A phenylalanine, with a lysine two places away on either side, marked one β-strand of the target, an ABC transporter permease from Chryseobacterium (possibly a single domain of it). The binder was an antibody Fv. All structures and changes in binding described here were predicted, not measured.

Target: MELKEENLINIHHFLPHREPMLMVDYILELTPEKVVTSFEIKADNIFVHNNQFVEAGLIEHSAQTSSSILGQSFFANPESNTKVIGFITNIKKIEIFGLPEAGNKIFSKASLISKYENICQIFCETFLDEKLLIRTEISLFIQEVK

Starting design: VH: QVQLQQSGPGLVKPSGTLSLTCAVSGAIDDEFTIYSWVRQSPGRGLEWIGGIYPDGTTKYSPSLKSRVTMSVDQPKNQFSLHLTSVTAADTAVYYCARRELMLSYWGQGTLVTVSS VL: DIQLTQSPSSLSVSVGDRVTITCRASQANSERLAWYQQKPGKAPKLLLYAANTLKSGVPSRFSGSGSGTDFTLTISSLQPEDFATYYCQHNGFRLFFGGGTKVEIK

Folding the sequences together gives this model.
């Protein structure tokens, strides 16, 4: 499978989420096992309270970043009537080191740790100005949908 | 602070092979880091040649893909560029660089002249 | 392939001037654009990435804006050390550089 530049322009090709729950703006780097994303936190974001993007928002952003690795499979087999979606089964080893504010742009790096049958394990870290904000391990259940 | 130190010959004969090595002051072990080569000439400006991940996965510029090979030596903290069948058009200053998000760390540059 | 067209190709300016450099991508870039500064005999230095994010240690007089195909680097008040050539760069599956903009003393 070969990804084209134009396929990376629209985050909607990689994630089913929509406003107000979409917490990823752009994919900056993508390989079969890795993704890097960016997200600008707007003041009217549903997870912003008192100008701060709270823990639930960071976790949701991390989960969406991790899930975007799966978006590659939609382009790998375009002739198939089968679509692949991922459901979060658990999030473990959550370590939060700080919270960003509205107006901040955060960057996340996620990598595939393992895949066994229909379960993927993904490691994700999020940064603001090179400062680590959150570290997680996320399990996704892959489901085919026709 | 990461430092990149380039080495390799600055003169290559036409139809020969250009070979450069870049030594990294830190470990080559971050899976999100891409070790890259960029060249610059007066007529063409800056041109990305390609990059290599620590695991050996490569990305090459389509215009150079048939002539370029890159390698990484994690134990030695080095990565290398080989460009075959060179012509005068390959005369340029060659830079190694380390990409985390963007090309944040660059080597000092090596002028490579292709001349008989 | 994405082509990046920078304008102007050169500028003659004075210390204290507001400098604006533009970069147009041949197709939408999703804010995967960086700006570099290069002085003669030196390697390029990263200033901004993701269109508008300042690299740590870069002075705040540098700012970036734009999305889609049109991007701008602004220097709000030019300092003597800012005379250099500036490049935009697309960061996709492949990397492409603009032709550069030389900012020189008037």
């Amino acid at each position: 499978m070969e990804l084209k530049e134009e396929n990376l322009i629209n985050i909607h090709h990689f994630l089913p989420h929509r406003e107000p729950m979409l917490m990823v703006d752009y994919i900056l780097e993508l390989t079969p096992e890795k993704v890097v994303t960016s997200f600008e936190i707007k003041a009217d974001n549903i997870f912003v309270h008192n100008n701060q993007f709270v823990e639930a928002g960071l976790i949701e952003h991390s989960a969406q970043t991790s899930s975007s690795i799966l978006g590659q499979s939609f382009f790998a087999n375009p002739e198939s009537n089968t679509k692949v979606i991922g459901f979060i089964t658990n999030i473990k080893k959550i370590e939060i080191f700080g919270l960003p504010e509205a107006g901040n742009k955060i960057f996340s790096k996620a990598s595939l740790i393992s895949k066994y049958e229909n379960i993927c394990q993904i490691f994700c870290e999020t940064f603001l100005d090179e400062k680590l904000l959150i570290r997680t391990e996320i399990s996704l259940f892959i489901q085919e949908v026709k | 602070q990461v430092q990149l130190q380039q080495s390799g010959p600055g003169l290559v004969k036409p139809s020969g092979t250009l070979s450069l090595t870049c030594a990294v002051s830190g470990a080559i072990d971050d899976e999100f880091t891409i070790y890259s080569w960029v060249r610059q000439s007066p007529g063409r400006g800056l041109e990305w040649i390609g990059g290599i991940y620590p695991d050996g996965t490569t990305k090459y510029s389509p215009s150079l893909k048939s002539r370029v090979t890159m390698s990484v030596d994690q134990p030695k903290n080095q990565f290398s560029l080989h460009l075959t069948s060179v012509t005068a058009a390959d005369t340029a200053v060659y830079y190694c660089a380390r990409r985390e998000l963007m090309l944040s760390y660059w080597g000092q540059g090596t002028l490579v002249t292709v001349s008989s | 392939d994405i082509q990046l067209t920078q304008s102007p190709s050169s500028l003659s300016v004075s210390v204290g001037d507001r400098v604006t450099i533009t970069c147009r991508a041949s197709q939408a870039n999703s804010e995967r654009l960086a700006w570099y500064q290069q002085k003669p005999g030196k390697a390029p230095k990263l200033l901004l990435y993701a269109a508008n994010t300042l690299k740590s240690g870069v002075p705040s007089r540098f700012s970036g804006s734009g999305s889609g195909t049109d991007f701008t680097l602004t220097i709000s008040s030019l300092q003597p050390e800012d005379f250099a050539t500036y490049y935009c760069q697309h960061n996709g599956f492949r990397l492409f550089f603009g032709g550069g903009t030389k900012v020189e003393i008037k």

Binder residues carry H: (heavy chain) or L: (light chain) and are numbered sequentially along each chain; unprefixed residues belong to the target. At the start, that phenylalanine, Phe107, lay against H:Leu101, L:Tyr49 and L:Ala50, while H:Phe32 covered Lys34, Val36, Lys109, Ala110 and Ser111.

Predicted affinity for the H:p.Glu100His + L:p.Ala50Val variant went up sharply. In CDR-H3, the glutamate had made no steady contact, whereas histidine hydrogen-bonded to Lys109. In CDR-L2, valine kept alanine's contacts and added packing against Lys105. The pose shifted, giving H:Asp30 a salt bridge to Lys109 and bringing H:Leu101 onto Val36 and Lys109. Better engagement of Lys109 plausibly helped, though neither substitution was tested alone. This became the running best.

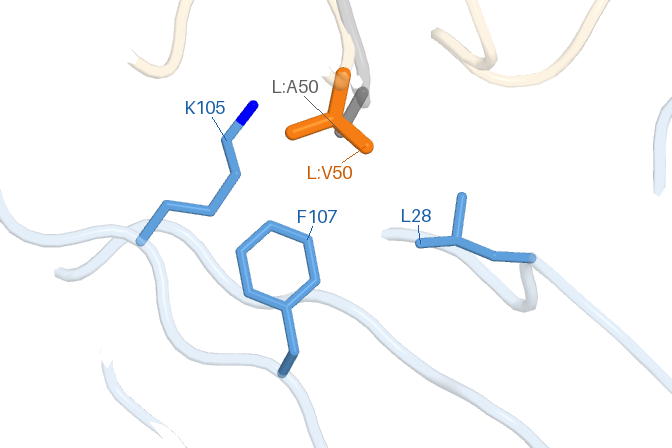
L:p.Ala50Val beside target Leu28, Lys105 and Phe107, with the old side chain gray, the new one orange and the target's residues blue. Each close-up shows one of several predicted models, with close polar atoms joined by dashes; the description keeps to bonds found in a majority of the models.

Upon H:p.Thr57Ser + H:p.Leu103Pro + L:p.Asn52Asp, the complex was predicted to form far less readily. H:57 made no steady contact either way. Proline only grazed Glu130, where leucine had packed. The CDR-L2 aspartate turned a hydrogen bond with Lys105 into a salt bridge but sat near Glu40, whose like charge may have offset that gain. All three were discarded.

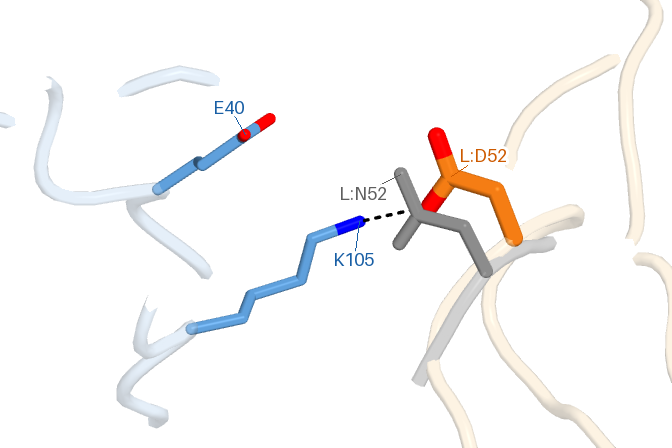
L:p.Asn52Asp with target Glu40 and Lys105.

The binder was altered by H:p.Phe32Tyr + H:p.Tyr53Trp, and its modelled grip loosened greatly. In CDR-H1, tyrosine hydrogen-bonded to the Ala110 backbone but gave up phenylalanine's packing on Ala110 and Ser111, suggesting a poor fit for the added hydroxyl. In CDR-H2, a marginal contact with Glu29 disappeared. The pair was dropped.

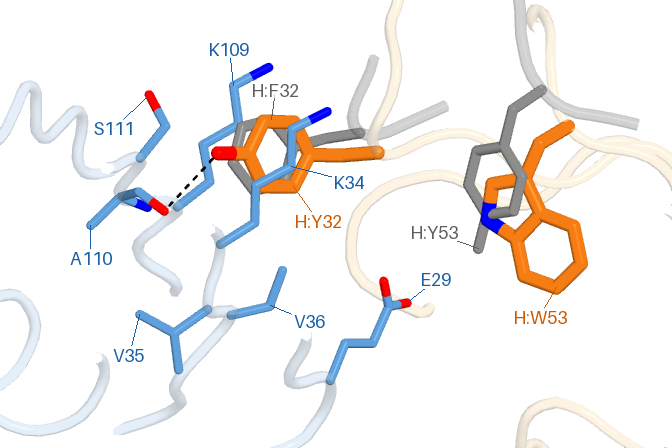
H:p.Phe32Tyr + H:p.Tyr53Trp near target Glu29, Lys34, Val36 and Lys109 to Ser111.

A single change was made, H:p.Met102Pro, and the computed outcome was a steep decline. Methionine had packed on Leu28; proline lay on Phe107 instead. Neighboring H:Leu101 left Phe107 and Lys109 for Leu28, and H:Asp30 lost its salt bridge. Proline restricts the backbone and probably rearranged CDR-H3 unfavorably in this setting. Methionine stayed.

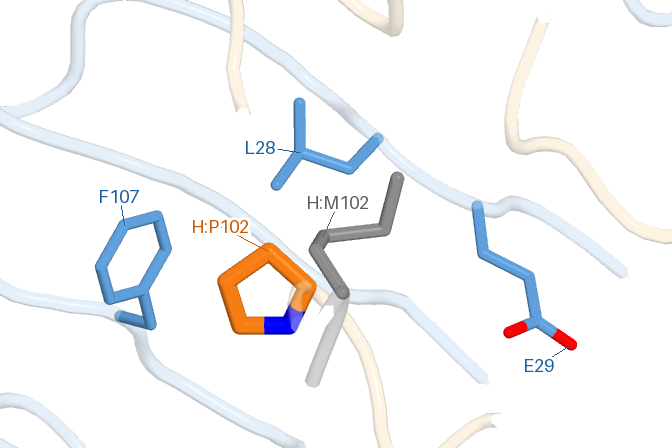
H:p.Met102Pro with target Leu28, Glu29 and Phe107.

Predicted affinity for the H:p.Phe32Tyr + H:p.Arg99Asn + H:p.Tyr105Gln variant fell heavily. The original residues had supplied aromatic packing, a salt bridge to Glu29 and a hydrogen bond to Glu130, respectively. The variant could not be placed reliably on the target, so new contacts could not explain the loss. It was set aside.

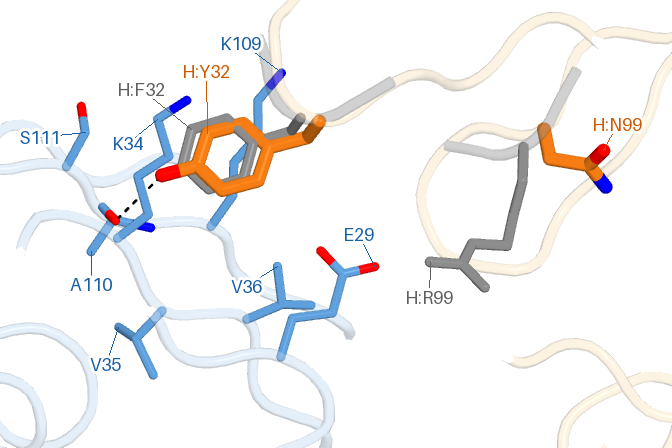
The H:p.Phe32Tyr and H:p.Arg99Asn sites, with target Glu29, Lys34, Val36 and Lys109.

With H:p.Phe32Tyr + H:p.Tyr53Asp + L:p.Ser56Arg, the modelled complex formed much less readily. Arginine in CDR-L2 gained a salt bridge to Asp129, but H:Asp53 found no partner, and H:Tyr32 again missed Ala110 and Ser111. The pose shifted, separating H:His100 from Lys109 and H:Leu101 from Phe107. The new charge pair apparently could not repay those losses, and nothing was kept.

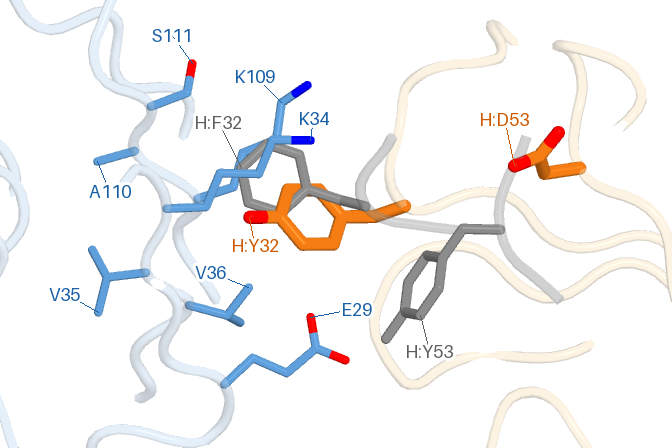
H:p.Phe32Tyr + H:p.Tyr53Asp near target Glu29, Lys34, Val36 and Lys109 to Ser111.

The binder next received H:p.Asp30Thr + H:p.His100Tyr + L:p.Arg32Leu, and its predicted hold weakened markedly. Threonine lost the Lys109 salt bridge, although H:Asp29 took it up, and tyrosine preserved histidine's hydrogen bond. In CDR-L1, leucine still packed on Leu28, but its hydrocarbon side chain could not replace arginine's hydrogen bonds to the Ile27 and Leu28 backbone, one possible cost. The running best stood.

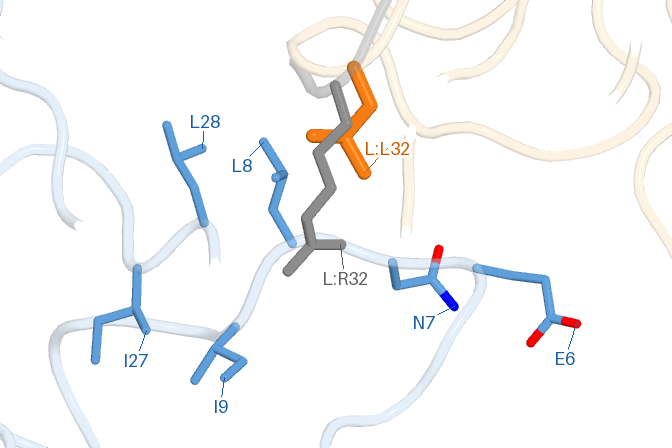
L:p.Arg32Leu among target Glu6 to Ile9, Ile27 and Leu28.

The following step made one change, H:p.Leu101Asn, and predicted binding declined severely. Leucine had packed against Val36, Phe107, Lys109 and Phe127, a largely nonpolar surface, since lysine's stem is also hydrocarbon. Asparagine, similar in size but polar, barely reached that patch. Tested alone, this substitution argued strongly for a hydrophobic side chain here, and leucine remained.

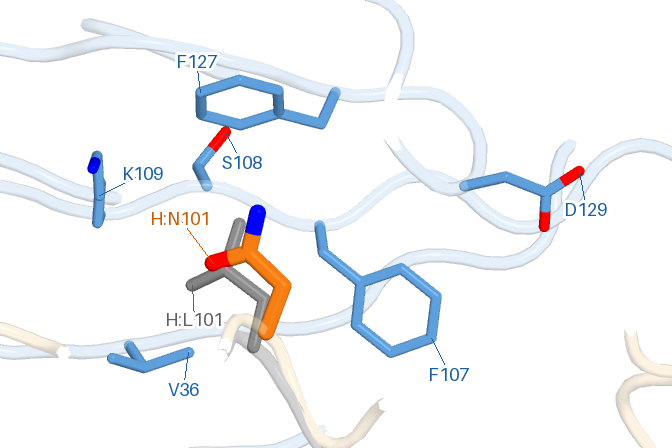
H:p.Leu101Asn facing target Val36, Phe107, Lys109, Phe127 and Asp129.

Predicted affinity for the H:p.Thr33Val variant went up. Neither residue made steady contact with the target, and the contact gained elsewhere, L:Ser30 on Tyr26, offered no clear explanation. Replacing a hydroxyl with a methyl might have settled CDR-H1 beside H:Phe32, but that is conjecture. Valine joined the running best.

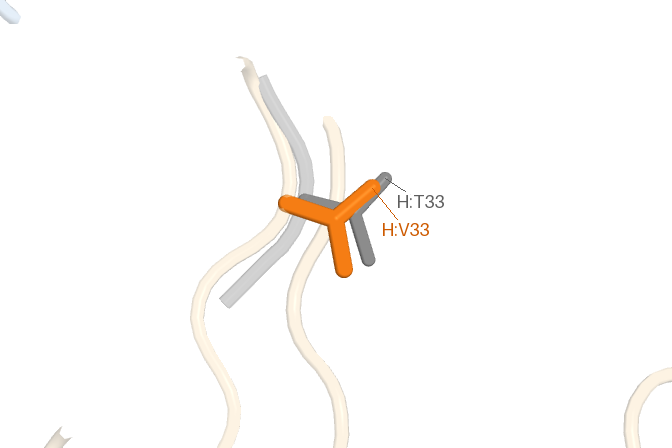
H:p.Thr33Val, with no target residue close enough to be drawn.

Upon H:p.Tyr105His + L:p.Thr53Arg, the complex was expected to form far less readily. The shorter histidine lost tyrosine's hydrogen bond to Glu130. In CDR-L2, where threonine had scarcely touched the target, arginine packed on Lys105 and Phe107 and paired with Asp129. However, the pose moved, pulling H:Asp30 off Lys109 and H:Leu101 off Lys109 and Phe127, which may have outweighed those additions. Neither substitution was retained.

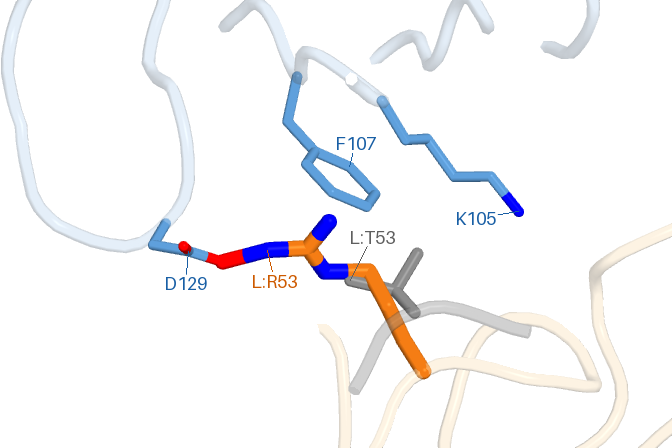
L:p.Thr53Arg with target Lys105, Phe107 and Asp129.

The binder was altered by H:p.Met102Pro + L:p.Ser30Pro + L:p.Val50Ala, and its modelled grip tightened. H:Pro102 traded Leu28 and Glu29 for Phe107, while the restored L:Ala50 withdrew from Leu28 and Phe107 and packed only on Lys105. In CDR-L1, proline lay on Leu8, where serine had touched Tyr26. H:His100 gained Phe127, and H:Arg99 lost Glu29.

The heavy-chain proline had fared badly alone, but this time H:Leu101 held its place. Perhaps the smaller alanine left room around Phe107, although L:Pro30 and the earlier H:Val33 also distinguished this setting. All three substitutions were carried forward.

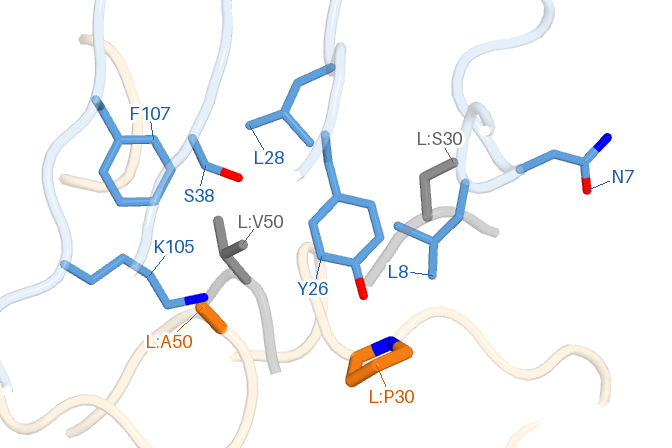
L:p.Val50Ala + L:p.Ser30Pro among target Leu8, Tyr26, Leu28, Lys105 and Phe107.

Two changes followed, H:p.Glu31Asp + H:p.Leu103Lys, and the computed result was a large decline. The shorter CDR-H1 acid kept its backbone hydrogen bond to Lys34 but stopped packing there. Lysine formed salt bridges with Asp129 and Glu130, where leucine had simply packed. Meanwhile H:Leu101 left Val36 and Phe107, and H:His100 left Phe127. Charge pairs, which must compete with water, seemed a poor exchange for that packing. Both were rejected.

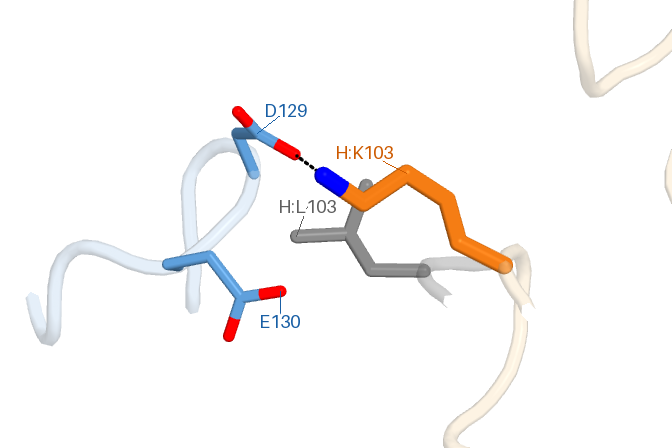
H:p.Leu103Lys beside target Asp129 and Glu130.

Predicted affinity for the H:p.Leu103Phe + L:p.Thr53Gly variant went down. Phenylalanine packed on Asp129 and Glu130 as leucine had, and glycine gave up only a faint touch on Lys105. The cost may have been indirect: H:Leu101 moved from Val36 toward Leu28 and Glu29, while H:Asp30 lost Lys109 and H:His100 lost Phe127. The running best was unchanged.

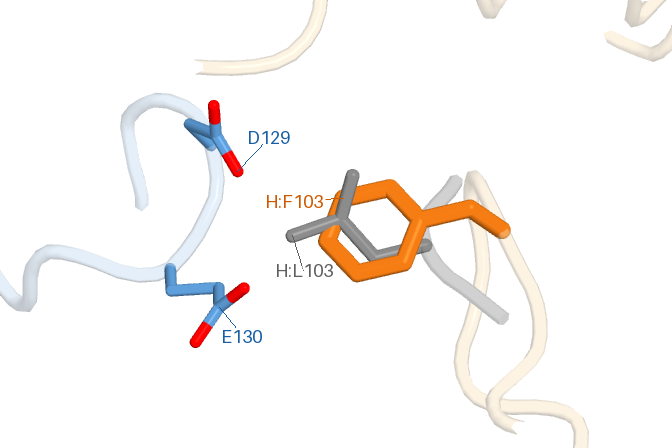
H:p.Leu103Phe beside target Asp129 and Glu130.

With L:p.Glu31Asp + L:p.Tyr49Lys + L:p.Arg94Ser, the modelled complex formed much less readily. Aspartate kept the bonds to Ser38 and Lys105 but no longer reached Leu8 or Leu28. The framework tyrosine had packed on Phe107 and hydrogen-bonded to Asp129; lysine did neither. L:94, in CDR-L3, stayed marginal. The pose shifted and H:Pro102 also left Phe107, so uncovering that ring was a plausible cause. None was adopted.

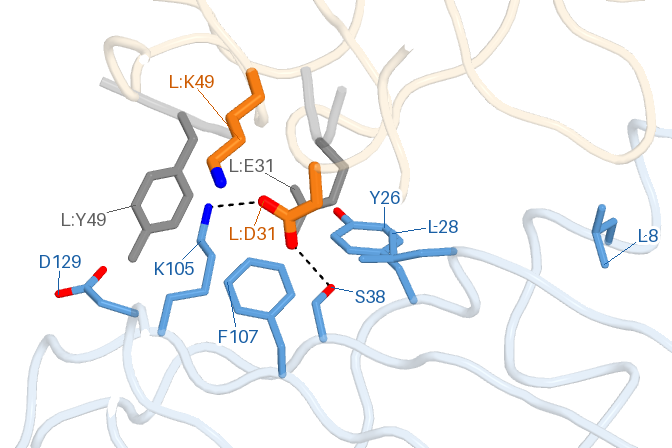
L:p.Glu31Asp + L:p.Tyr49Lys with target Leu8, Leu28, Ser38, Lys105, Phe107 and Asp129.

The binder was altered by H:p.His100Asn, and its predicted grip loosened. Asparagine kept the hydrogen bond to Lys109 but lost histidine's packing on Phe127. H:Asp30 released Lys109, and H:Leu101 left Val36 and Phe107. The earlier tyrosine variant had also kept that bond while H:Leu101 slipped off Phe107, so histidine's particular shape probably mattered beyond the bond itself. Histidine stayed.

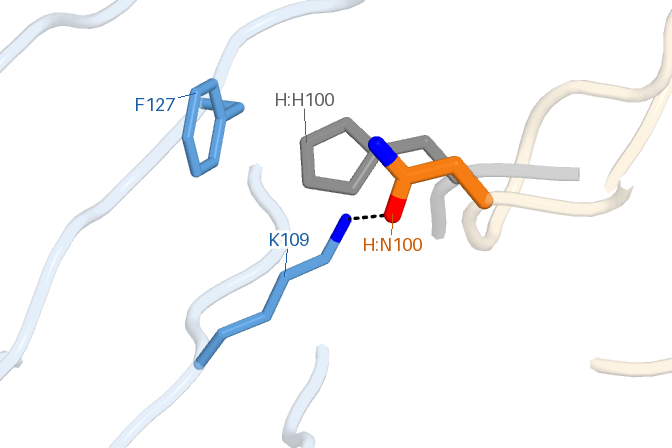
H:p.His100Asn with target Lys109 and Phe127.

The overall best design carried H:p.Thr33Val + H:p.Glu100His + H:p.Met102Pro + L:p.Ser30Pro. It was predicted to bind far better than the start, with a confidently modelled interface.

Final design: VH: QVQLQQSGPGLVKPSGTLSLTCAVSGAIDDEFVIYSWVRQSPGRGLEWIGGIYPDGTTKYSPSLKSRVTMSVDQPKNQFSLHLTSVTAADTAVYYCARRHLPLSYWGQGTLVTVSS VL: DIQLTQSPSSLSVSVGDRVTITCRASQANPERLAWYQQKPGKAPKLLLYAANTLKSGVPSRFSGSGSGTDFTLTISSLQPEDFATYYCQHNGFRLFFGGGTKVEIK

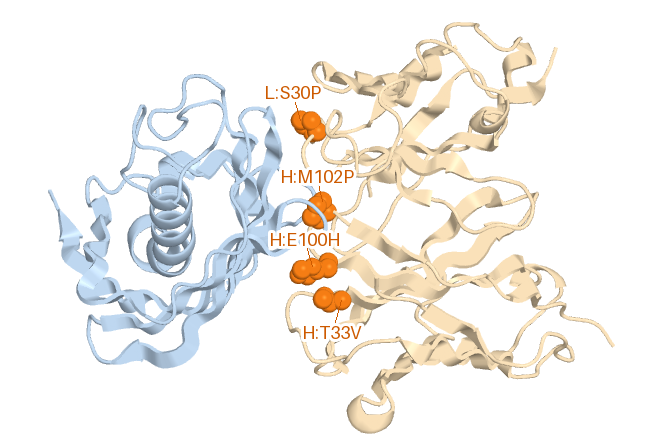
The whole final complex, with the target pale blue, the binder pale orange and side chains that differ from the start as orange spheres.

Taken together, the predictions favored keeping the patch of Val36, Phe107, Lys109 and Phe127 covered. That meant hydrophobic leucine at H:101, histidine at H:100 and aromatic L:Tyr49, with proline at H:102 favored only alongside L:Ala50, L:Pro30 and H:Val33. Phenylalanine suited H:32; tyrosine lost in every combination, though it was never tested alone.

Around that core, the favored design used acids at H:30 and L:31 to meet Lys109 and Lys105, L:Arg32 to bond to the target backbone, L:Pro30 to pack on Leu8, and H:Leu103 and H:Tyr105 to rest against Glu130. The predictions discouraged asparagine at H:100 or H:101, and added salt bridges that came at the expense of central packing. New charge pairs with Asp129 or Glu29 never made up for a disturbed core.